# Reading a nanobody's interface with a GntR regulator

The target is a GntR-family DNA-binding transcriptional regulator from Actinomycetes, possibly one domain of it: MPEHCEAALLPVASTTRRDGVIAQIKRAIVLGSLQPGEKLTEARLSSELNVSRPTVREALGQLAQEGLLVQEPYRGLRVASLDDAALLDIAETRMALDMQAVSAILADASGHRMELVLQAWRDFDARAFDPDPLVYHEAHLAFHRSIWAASENYLLMRLWPVTEAHITIALLHDQYTRADPARAHAVHAALIEAFETCDLEQIRAAFTVHTIGSARELVALLAARRAAT

The starting binder is a 117-residue nanobody: EVQLVESGGGLVQPGGSLRLSCVGSGRTDRIAVMGWYRQAPGQEPEFLARISRGGRIAYADSVKGRFTISRDLAKSTVYLQMDYLKPEDTAVYYCNALLLDEPDFAWGQGTQVTVSS

Folding the sequences together gives this model.
Amino acid sequence: MPEHCEAALLPVASTTRRDGVIAQIKRAIVLGSLQPGEKLTEARLSSELNVSRPTVREALGQLAQEGLLVQEPYRGLRVASLDDAALLDIAETRMALDMQAVSAILADASGHRMELVLQAWRDFDARAFDPDPLVYHEAHLAFHRSIWAASENYLLMRLWPVTEAHITIALLHDQYTRADPARAHAVHAALIEAFETCDLEQIRAAFTVHTIGSARELVALLAARRAAT
Amino acid sequence: EVQLVESGGGLVQPGGSLRLSCVGSGRTDRIAVMGWYRQAPGQEPEFLARISRGGRIAYADSVKGRFTISRDLAKSTVYLQMDYLKPEDTAVYYCNALLLDEPDFAWGQGTQVTVSS
């Protein structure tokens, strides 16, 4: 028998099996394979992902805790879906948290935090026109997460997974209503131009357009679609 | 608040070149990005190029290598140099701008570009 280290703990890759299942479910939601309101079962996902049911259960539990999935009595576990009021609430709450991050970034006299924001922009810009909607979605979220990370506010980073889940659901609604990569690129470019002014109120105005304005437009488009049917 | 006026369109032979200009007036100090779109009859507008106040440039894949965006900040003017023009480049070309503090693009009136023998 070769020397056996069964009792020893081995390093795991940067992605655990649970994290891999979470990523695949998020991928399926972004790509439209799983629709808002769609039911999910452990058995189906265990079979499709070739992963044990306890591991799937863990992944689903975390996604439910973050709000991407919802457990409803007698209806099972489902991909979350948002009404108009929820979309606006998410935008307003996110805006407040974004501005907390901005304030902390501007307070850094060294300019290091601002440089992290500018690097986040360069990373996003490199992927902004990628035709793969998953690549774009991940780059978009990474840009906004990097703004919160640049603030060096530990609580914002603990709140990020909940915000990410809500942004993902809002983007699914937007995907069925509008898709305009060139407009999205322009509004993010304008946001970075606002950061470079180092003026809190100009940055607040740009974030208002980017976050609250975008959500109001989405709600109006969704209302118009409902009226047309 | 911002007014945009395009010029430089016209008729050109395949393989030829044109340079479009877009002059901004009004609150041009608030412009964050300026760009060019085109729209052929019966089609959706197509993004071509964009330049930000800070000099960041993006191009659509369909025009990379043939079109060049540039600007003159003192004149609040953006240019689109179009080389190696093809019949499929025939369209109305629009300039637009997005301000730091406004939700909607400002659009120019458009200038016609026609590429034909």
């Amino acid at each position: 028998m070769p020397e056996h280290c069964e009792a020893a703990l081995l390093p795991v890759a940067s992605t655990t099996r649970r994290d891999g299942v979470i990523a695949q479910i998020k991928r399926a939601i972004v790509l439209g394979s799983l629709q808002p309101g769609e039911k999910l079962t452990e058995a189906r996902l265990s079979s499709e992902l070739n992963v044990s049911r306890p591991t799937v259960r863990e992944a689903l539990g975390q996604l439910a805790q973050e709000g991407l999935l919802v457990q409803e009595p007698y209806r099972g576990l489902r991909v979350a879906s948002l009404d108009d009021a929820a979309l606006l609430d998410i935008a307003e709450t996110r805006m407040a948290l974004d501005m907390q991050a901005v304030s902390a970034i501007l307070a850094d006299a060294s300019g290091h935090r601002m440089e992290l924001v500018l690097q986040a922009w360069r990373d996003f810009d490199a992927r902004a026109f990628d035709p793969d909607p998953l690549v774009y979605h991940e780059a978009h979220l990474a840009f906004h997460r990097s703004i919160w990370a640049a603030s060096e506010n530990y609580l914002l980073m603990r709140l990020w997974p909940v915000t990410e889940a809500h942004i993902t659901i809002a983007l699914l609604h937007d995907q069925y209503t509008r898709a305009d990569p060139a407009r999205a690129h322009a509004v993010h470019a304008a946001l970075i131009e606002a950061f470079e002014t180092c003026d809190l109120e100009q940055i607040r105005a740009a974030f208002t357009v980017h976050t609250i304005g975008s959500a109001r437009e989405l709600v109006a488009l969704l209302a118009a679609r409902r009226a047309a049917t | 608040e911002v007014q945009l006026v395009e010029s430089g369109g016209g008729l050109v032979q395949p393989g030829g070149s044109l340079r479009l200009s877009c002059v901004g007036s009004g609150r041009t100090d608030r412009i964050a990005v300026m760009g060019w779109y085109r729209q052929a009859p019966g089609q959706e507008p197509e993004f071509l190029a964009r330049i930000s106040r800070g000099g960041r440039i993006a191009y659509a894949d369909s025009v990379k290598g043939r079109f060049t965006i540039s600007r003159d900040l003192a004149k609040s003017t953006v240019y689109l140099q179009m080389d190696y023009l093809k019949p499929e480049d025939t369209a109305v070309y629009y300039c637009n701008a997005l301000l730091l503090d406004e939700p909607d693009f400002a659009w120019g009136q458009g200038t016609q570009v026609t590429v034909s023998s």

The site is mostly helical. Target residues A182, A186, V187, A189 and A190 form a nonpolar strip, with R183 and H185 near one end and acidic E193 and E196 beyond the other. The binder's CDR2 loop meets H185 and the acidic pair, CDR1 lies over A189 and A190, and CDR3 reaches from the strip toward V209 and E217.

All structures and binding effects described here come from computer prediction, not laboratory measurement. Each design is made from, and compared with, the best so far, called the working design.

## CDR2 and CDR3 across the site

What is the binding outcome of S52N?

Prediction: A large reduction. Binder S52 sits against target E193 and hydrogen bonds to it. With asparagine, the nanobody cannot be placed reliably. Asparagine can also donate hydrogen bonds, so its size or geometry may be the obstacle. S52 stays.

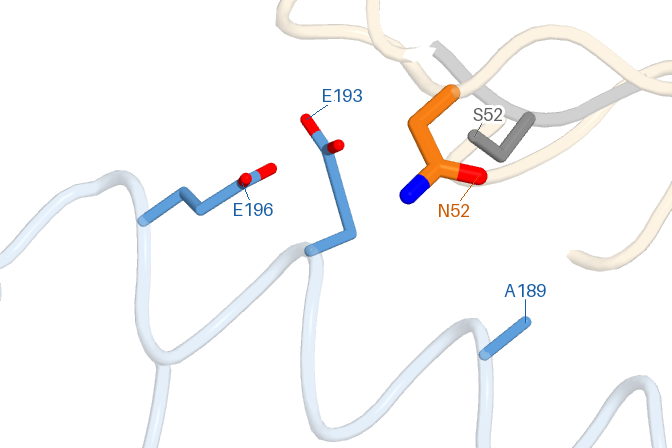
S52N beside target A189, E193 and E196, with the old side chain gray, the new one orange and target residues blue. Dashes in these pictures mark polar contacts in a single prediction; only those that persist from model to model count as bonds in the text.

What does R56V+P103F+F105W do to affinity for the target?

Prediction: Lowers it sharply. Binder R56 forms salt bridges with target E193 and E196 and leans on W121. In CDR3, P103 touches target V209, while F105 rests on R183 and A186. The variant has no dependable bound arrangement and is dropped. Lost charge and larger rings are both plausible causes, but cannot be separated here.

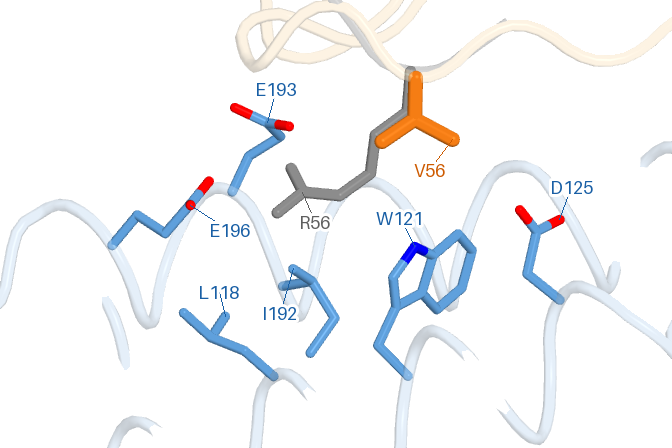
R56V laid onto the working design's pose, near target W121, E193 and E196.

Can you order D101P without worrying about losing binding?

Prediction: No, binding likely drops steeply. D101 in CDR3 only grazes target A205 and V209, so its contacts do not explain why the modelled complex becomes uncertain. Proline restricts the backbone and may distort the loop. D101 stays.

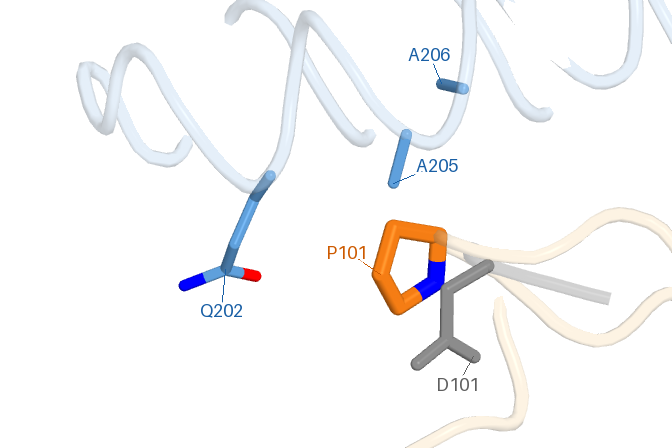
D101P laid onto the working design's pose, near target Q202, A205 and A206.

Is R50Q+S52N+D101L a stronger binder than the working design?

Prediction: No, much weaker. R50 in CDR2 hydrogen bonds to target H185 and the backbone of A182, which shorter, neutral glutamine may not reach. The other mutations alter binder S52 at E193 and D101 at the rim. No convincing complex emerges, and the set is discarded. Since S52N is damaging alone, we learn little about its companions.

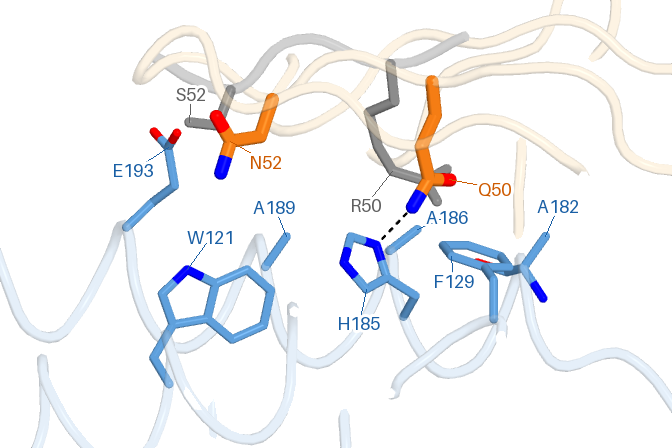
R50Q and S52N with target A182, H185, A186 and E193.

## The nonpolar strip and its acidic end

How would L98V change the binder's engagement with the target?

Prediction: It weakens engagement greatly. L98 in CDR3 covers target A186, V187 and A190, whereas the valine variant finds no clear placement. Valine is also nonpolar but shorter, and it branches next to the backbone, so it may fail to reach these small side chains. L98 stays.

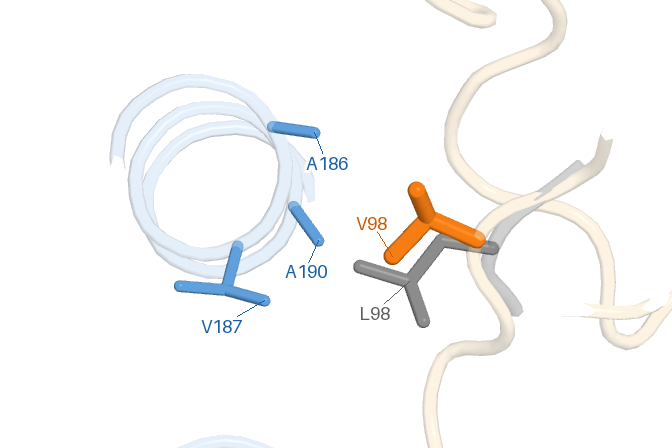
L98V facing target A186, V187 and A190.

What is the binding outcome of L100M?

Prediction: An improvement. Both leucine and methionine at this CDR3 position lie against target E193 and A194, while binder L98 loses its contact with A190. The contacts do not explain the gain, though a flexible, unbranched side chain may settle more comfortably here. L100M enters the working design.

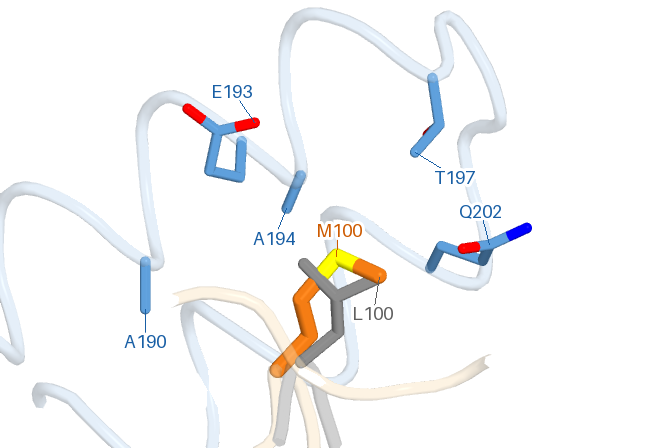
L100M near target A190, E193, A194 and T197.

What does G54S do to affinity for the target?

Prediction: Raises it. G54 in CDR2 already hydrogen bonds to target E193 through its backbone. Serine keeps that bond and adds one from its hydroxyl, a good donor for a carboxylate. This probably accounts for the gain, and G54S is carried forward.

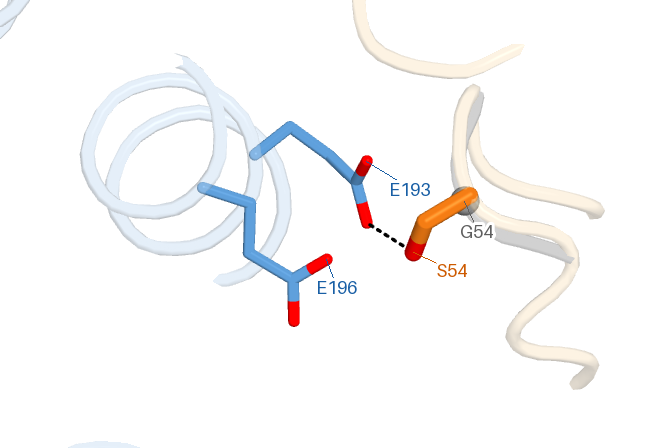
G54S beside target E193 and E196.

## The surface under CDR3

Can you order M34R+L99P+P103L without worrying about losing binding?

Prediction: Yes, binding should improve. Binder positions 34 in CDR1 and 99 in CDR3 make no consistent target contact before or after. P103 touches only target V209, but L103 spreads across V209, G213, S214 and E217, and its backbone hydrogen bonds to R183. Leucine's reach and freer backbone offer a tempting explanation, yet the other mutations could help by shaping the loops. All three join the working design.

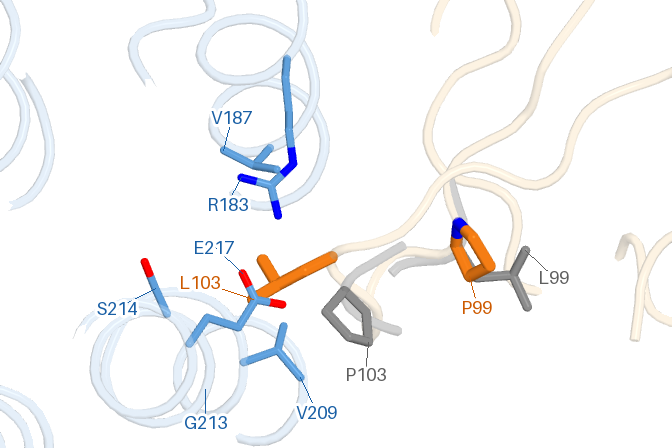
P103L and L99P with target R183, V209, G213, S214 and E217.

Is the M100I variant a stronger binder than the working design?

Prediction: No, about equivalent. Binder M100 by now touches target T197 as well as E193 and A194. Isoleucine keeps only A194, but binder V33 gains contact with target A189, and L103 with V187. These shifts may offset one another. M100 stays.

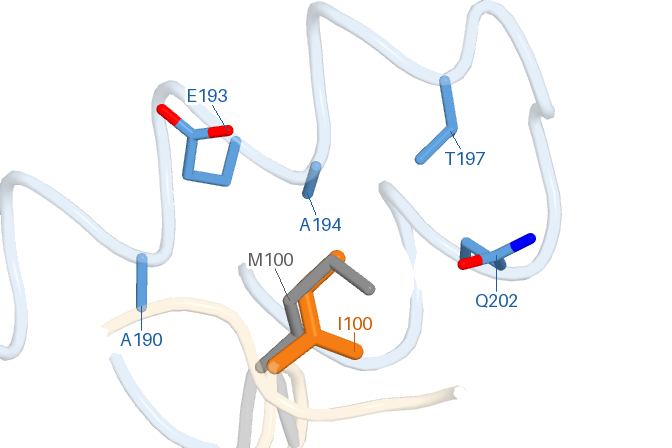
M100I near target E193, A194 and T197.

## CDR1 and the neighboring loops

How would A32W+S52E+R53Y change the binder's engagement with the target?

Prediction: It weakens engagement severely. A32 in CDR1 and S52 and R53 in CDR2 all touch target E193, with A32 also against A190. The variant cannot be positioned with confidence. Tryptophan may crowd the helix, glutamate may repel E193, and tyrosine removes a nearby positive charge. None is tested alone, and none is kept.

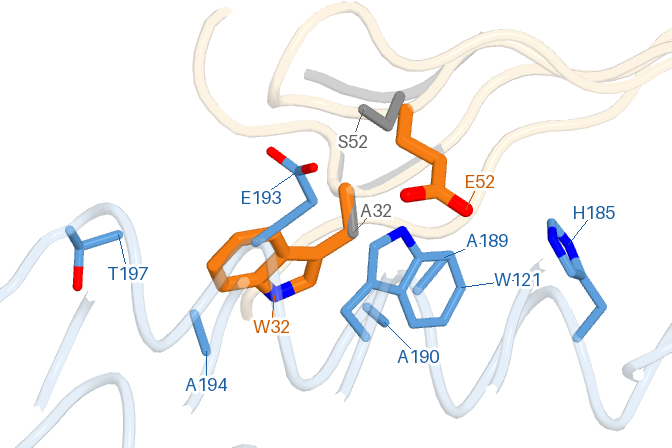
A32W and S52E laid onto the working design's pose, near target A189, A190 and E193.

What is the binding outcome of V33W?

Prediction: A large reduction. V33 in CDR1 only brushes target A186 and A189. Tryptophan presses on A189 and hydrogen bonds to the A186 backbone, while binder S54 gains a bond to E196 and L103 a contact with V187. However, framework F47 leaves target F129 and A182, and binder R50 loses its bond to A182. The bulky ring may lever that side of the nanobody away, costing more than the new contacts supply. V33 stays.

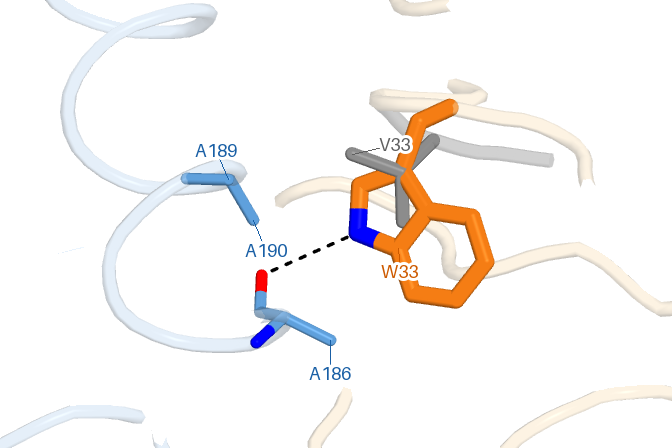
V33W over target A186, A189 and A190.

What does V33A+L103S+D104Y do to affinity for the target?

Prediction: Lowers it substantially. In CDR3, D104Y replaces a negative charge near target E217 with a ring that contacts and hydrogen bonds to it. But S103 keeps only the backbone bond to target R183, giving up leucine's broad packing, and A33 has no lasting contact. Binder R56 also loses target W121, and D101 loses A205. Lost packing plausibly outweighs any relief from repulsion, although no single mutation can be blamed. The set is dropped.

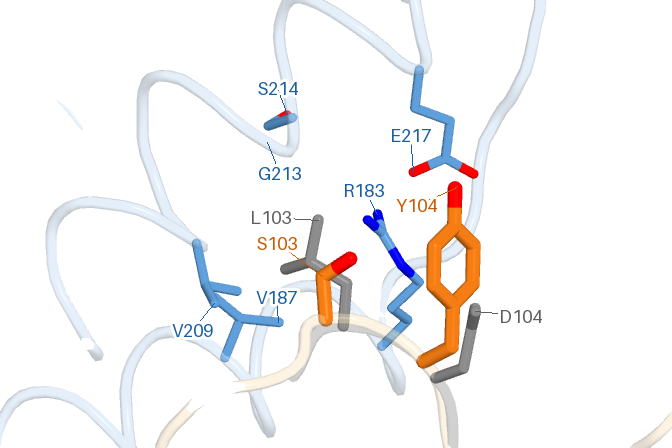
L103S and D104Y with target R183, V209, G213, S214 and E217.

Can you order A32K without worrying about losing binding?

Prediction: No, binding likely falls a long way. Binder A32 tucks against target A190 and E193. Lysine could in principle pair with the glutamate, yet no reliable complex results. There is probably too little room for a long side chain, even one of complementary charge. A32 stays.

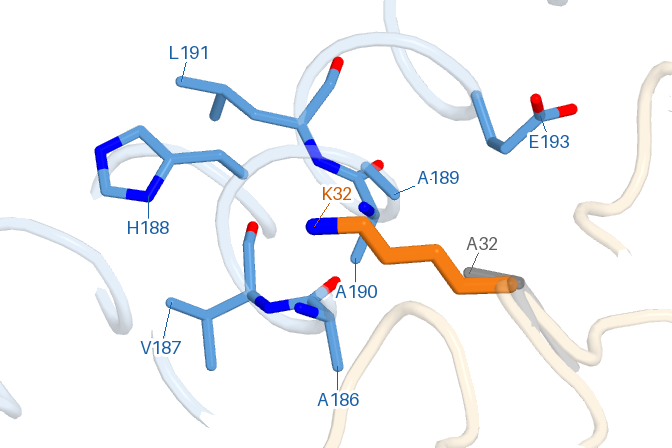
A32K laid onto the working design's pose, near target A189, A190 and E193.

## From H185 to the target's glutamates

Is the A58V variant a stronger binder than the working design?

Prediction: No, roughly the same. A58 in CDR2 skims target H185. The larger valine makes firmer contact, and binder S54 gains a hydrogen bond to target E196. These additions bring no clear predicted benefit, so A58 stays.

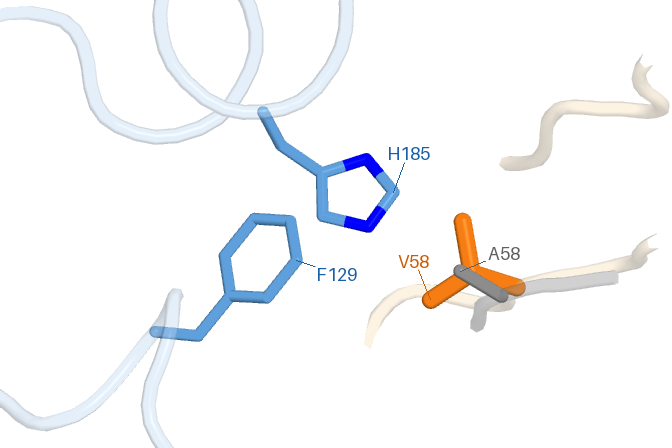
A58V beside target F129 and H185.

How would A32E+S52R+D104K change the binder's engagement with the target?

Prediction: It weakens engagement greatly. Binder A32 and S52 sit against target E193, and D104 lies near E217. The variant's placement is too uncertain to assign new contacts. Although R52 and K104 offer charges opposite to those glutamates, arginine may not fit, and E32 may crowd or repel E193. Their separate effects are unknown, and all are left out.

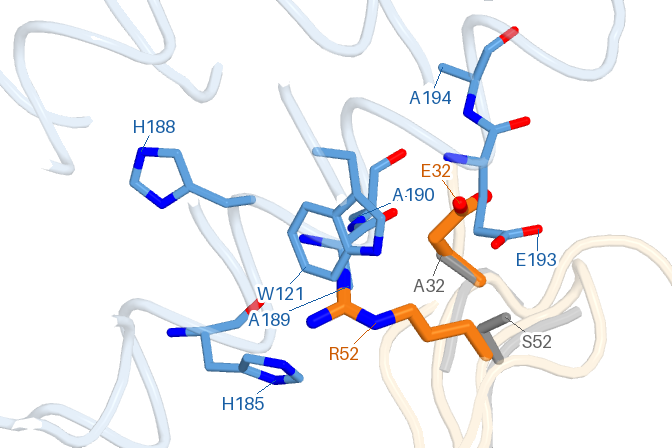
S52R and A32E laid onto the working design's pose, near target A189, A190 and E193.

What is the binding outcome of R56A?

Prediction: A reduction. Alanine in this CDR2 position gives up the salt bridges to target E193 and E196 and the contact with W121. Binder F47 also loses target F129. Arginine appears to suit this spot because it combines positive charge with the length to lie against an aromatic ring. R56 stays.

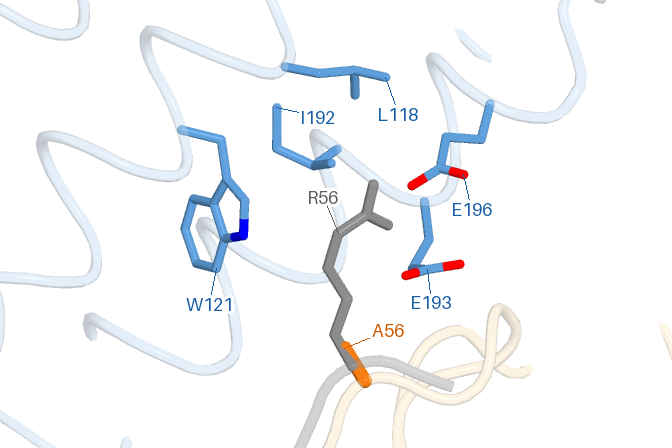
R56A near target W121, I192, E193 and E196.

## The whole interface

The best design carries M34R+G54S+L99P+L100M+P103L. Its interface is modelled with confidence, and it is predicted to bind far better than the starting nanobody.

Its sequence is: EVQLVESGGGLVQPGGSLRLSCVGSGRTDRIAVRGWYRQAPGQEPEFLARISRSGRIAYADSVKGRFTISRDLAKSTVYLQMDYLKPEDTAVYYCNALPMDELDFAWGQGTQVTVSS

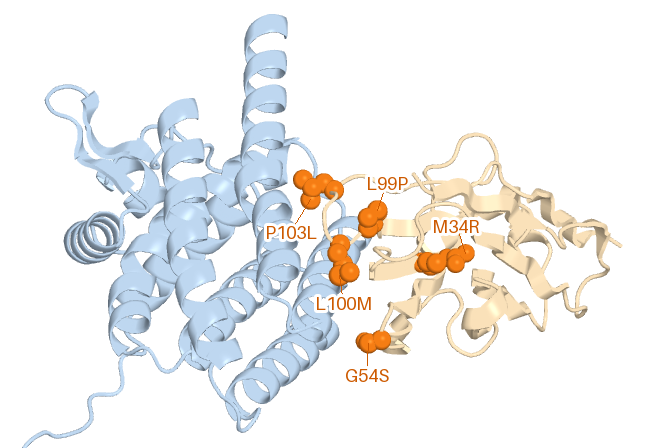
The final complex, with the target pale blue, the binder pale orange and side chains that differ from the start as orange spheres.

What does this target want from a binder? Around target E193, the predictions favor small residues close in: alanine at binder position 32 and hydrogen-bonding serines at 52 and 54. Positive charge is favored at binder R56, which reaches E193 and E196 while resting on W121.

Along the nonpolar surface, they favor hydrophobic side chains with enough reach: binder L98 over A186 and V187, and methionine or isoleucine at 100 against A194. Leucine at 103 covers the patch from V209 to E217, though its support comes only from combined mutations. At the A182 end, binder Y37, F47, R50 and F105 complete the modelled interface, but none is tested alone.

The predictions argue against enlarging binder positions 32 and 52, placing tryptophan at 33, shortening L98 or R56, and putting proline at 101. They favor additions that fit the available space and leave both ends of the interface seated.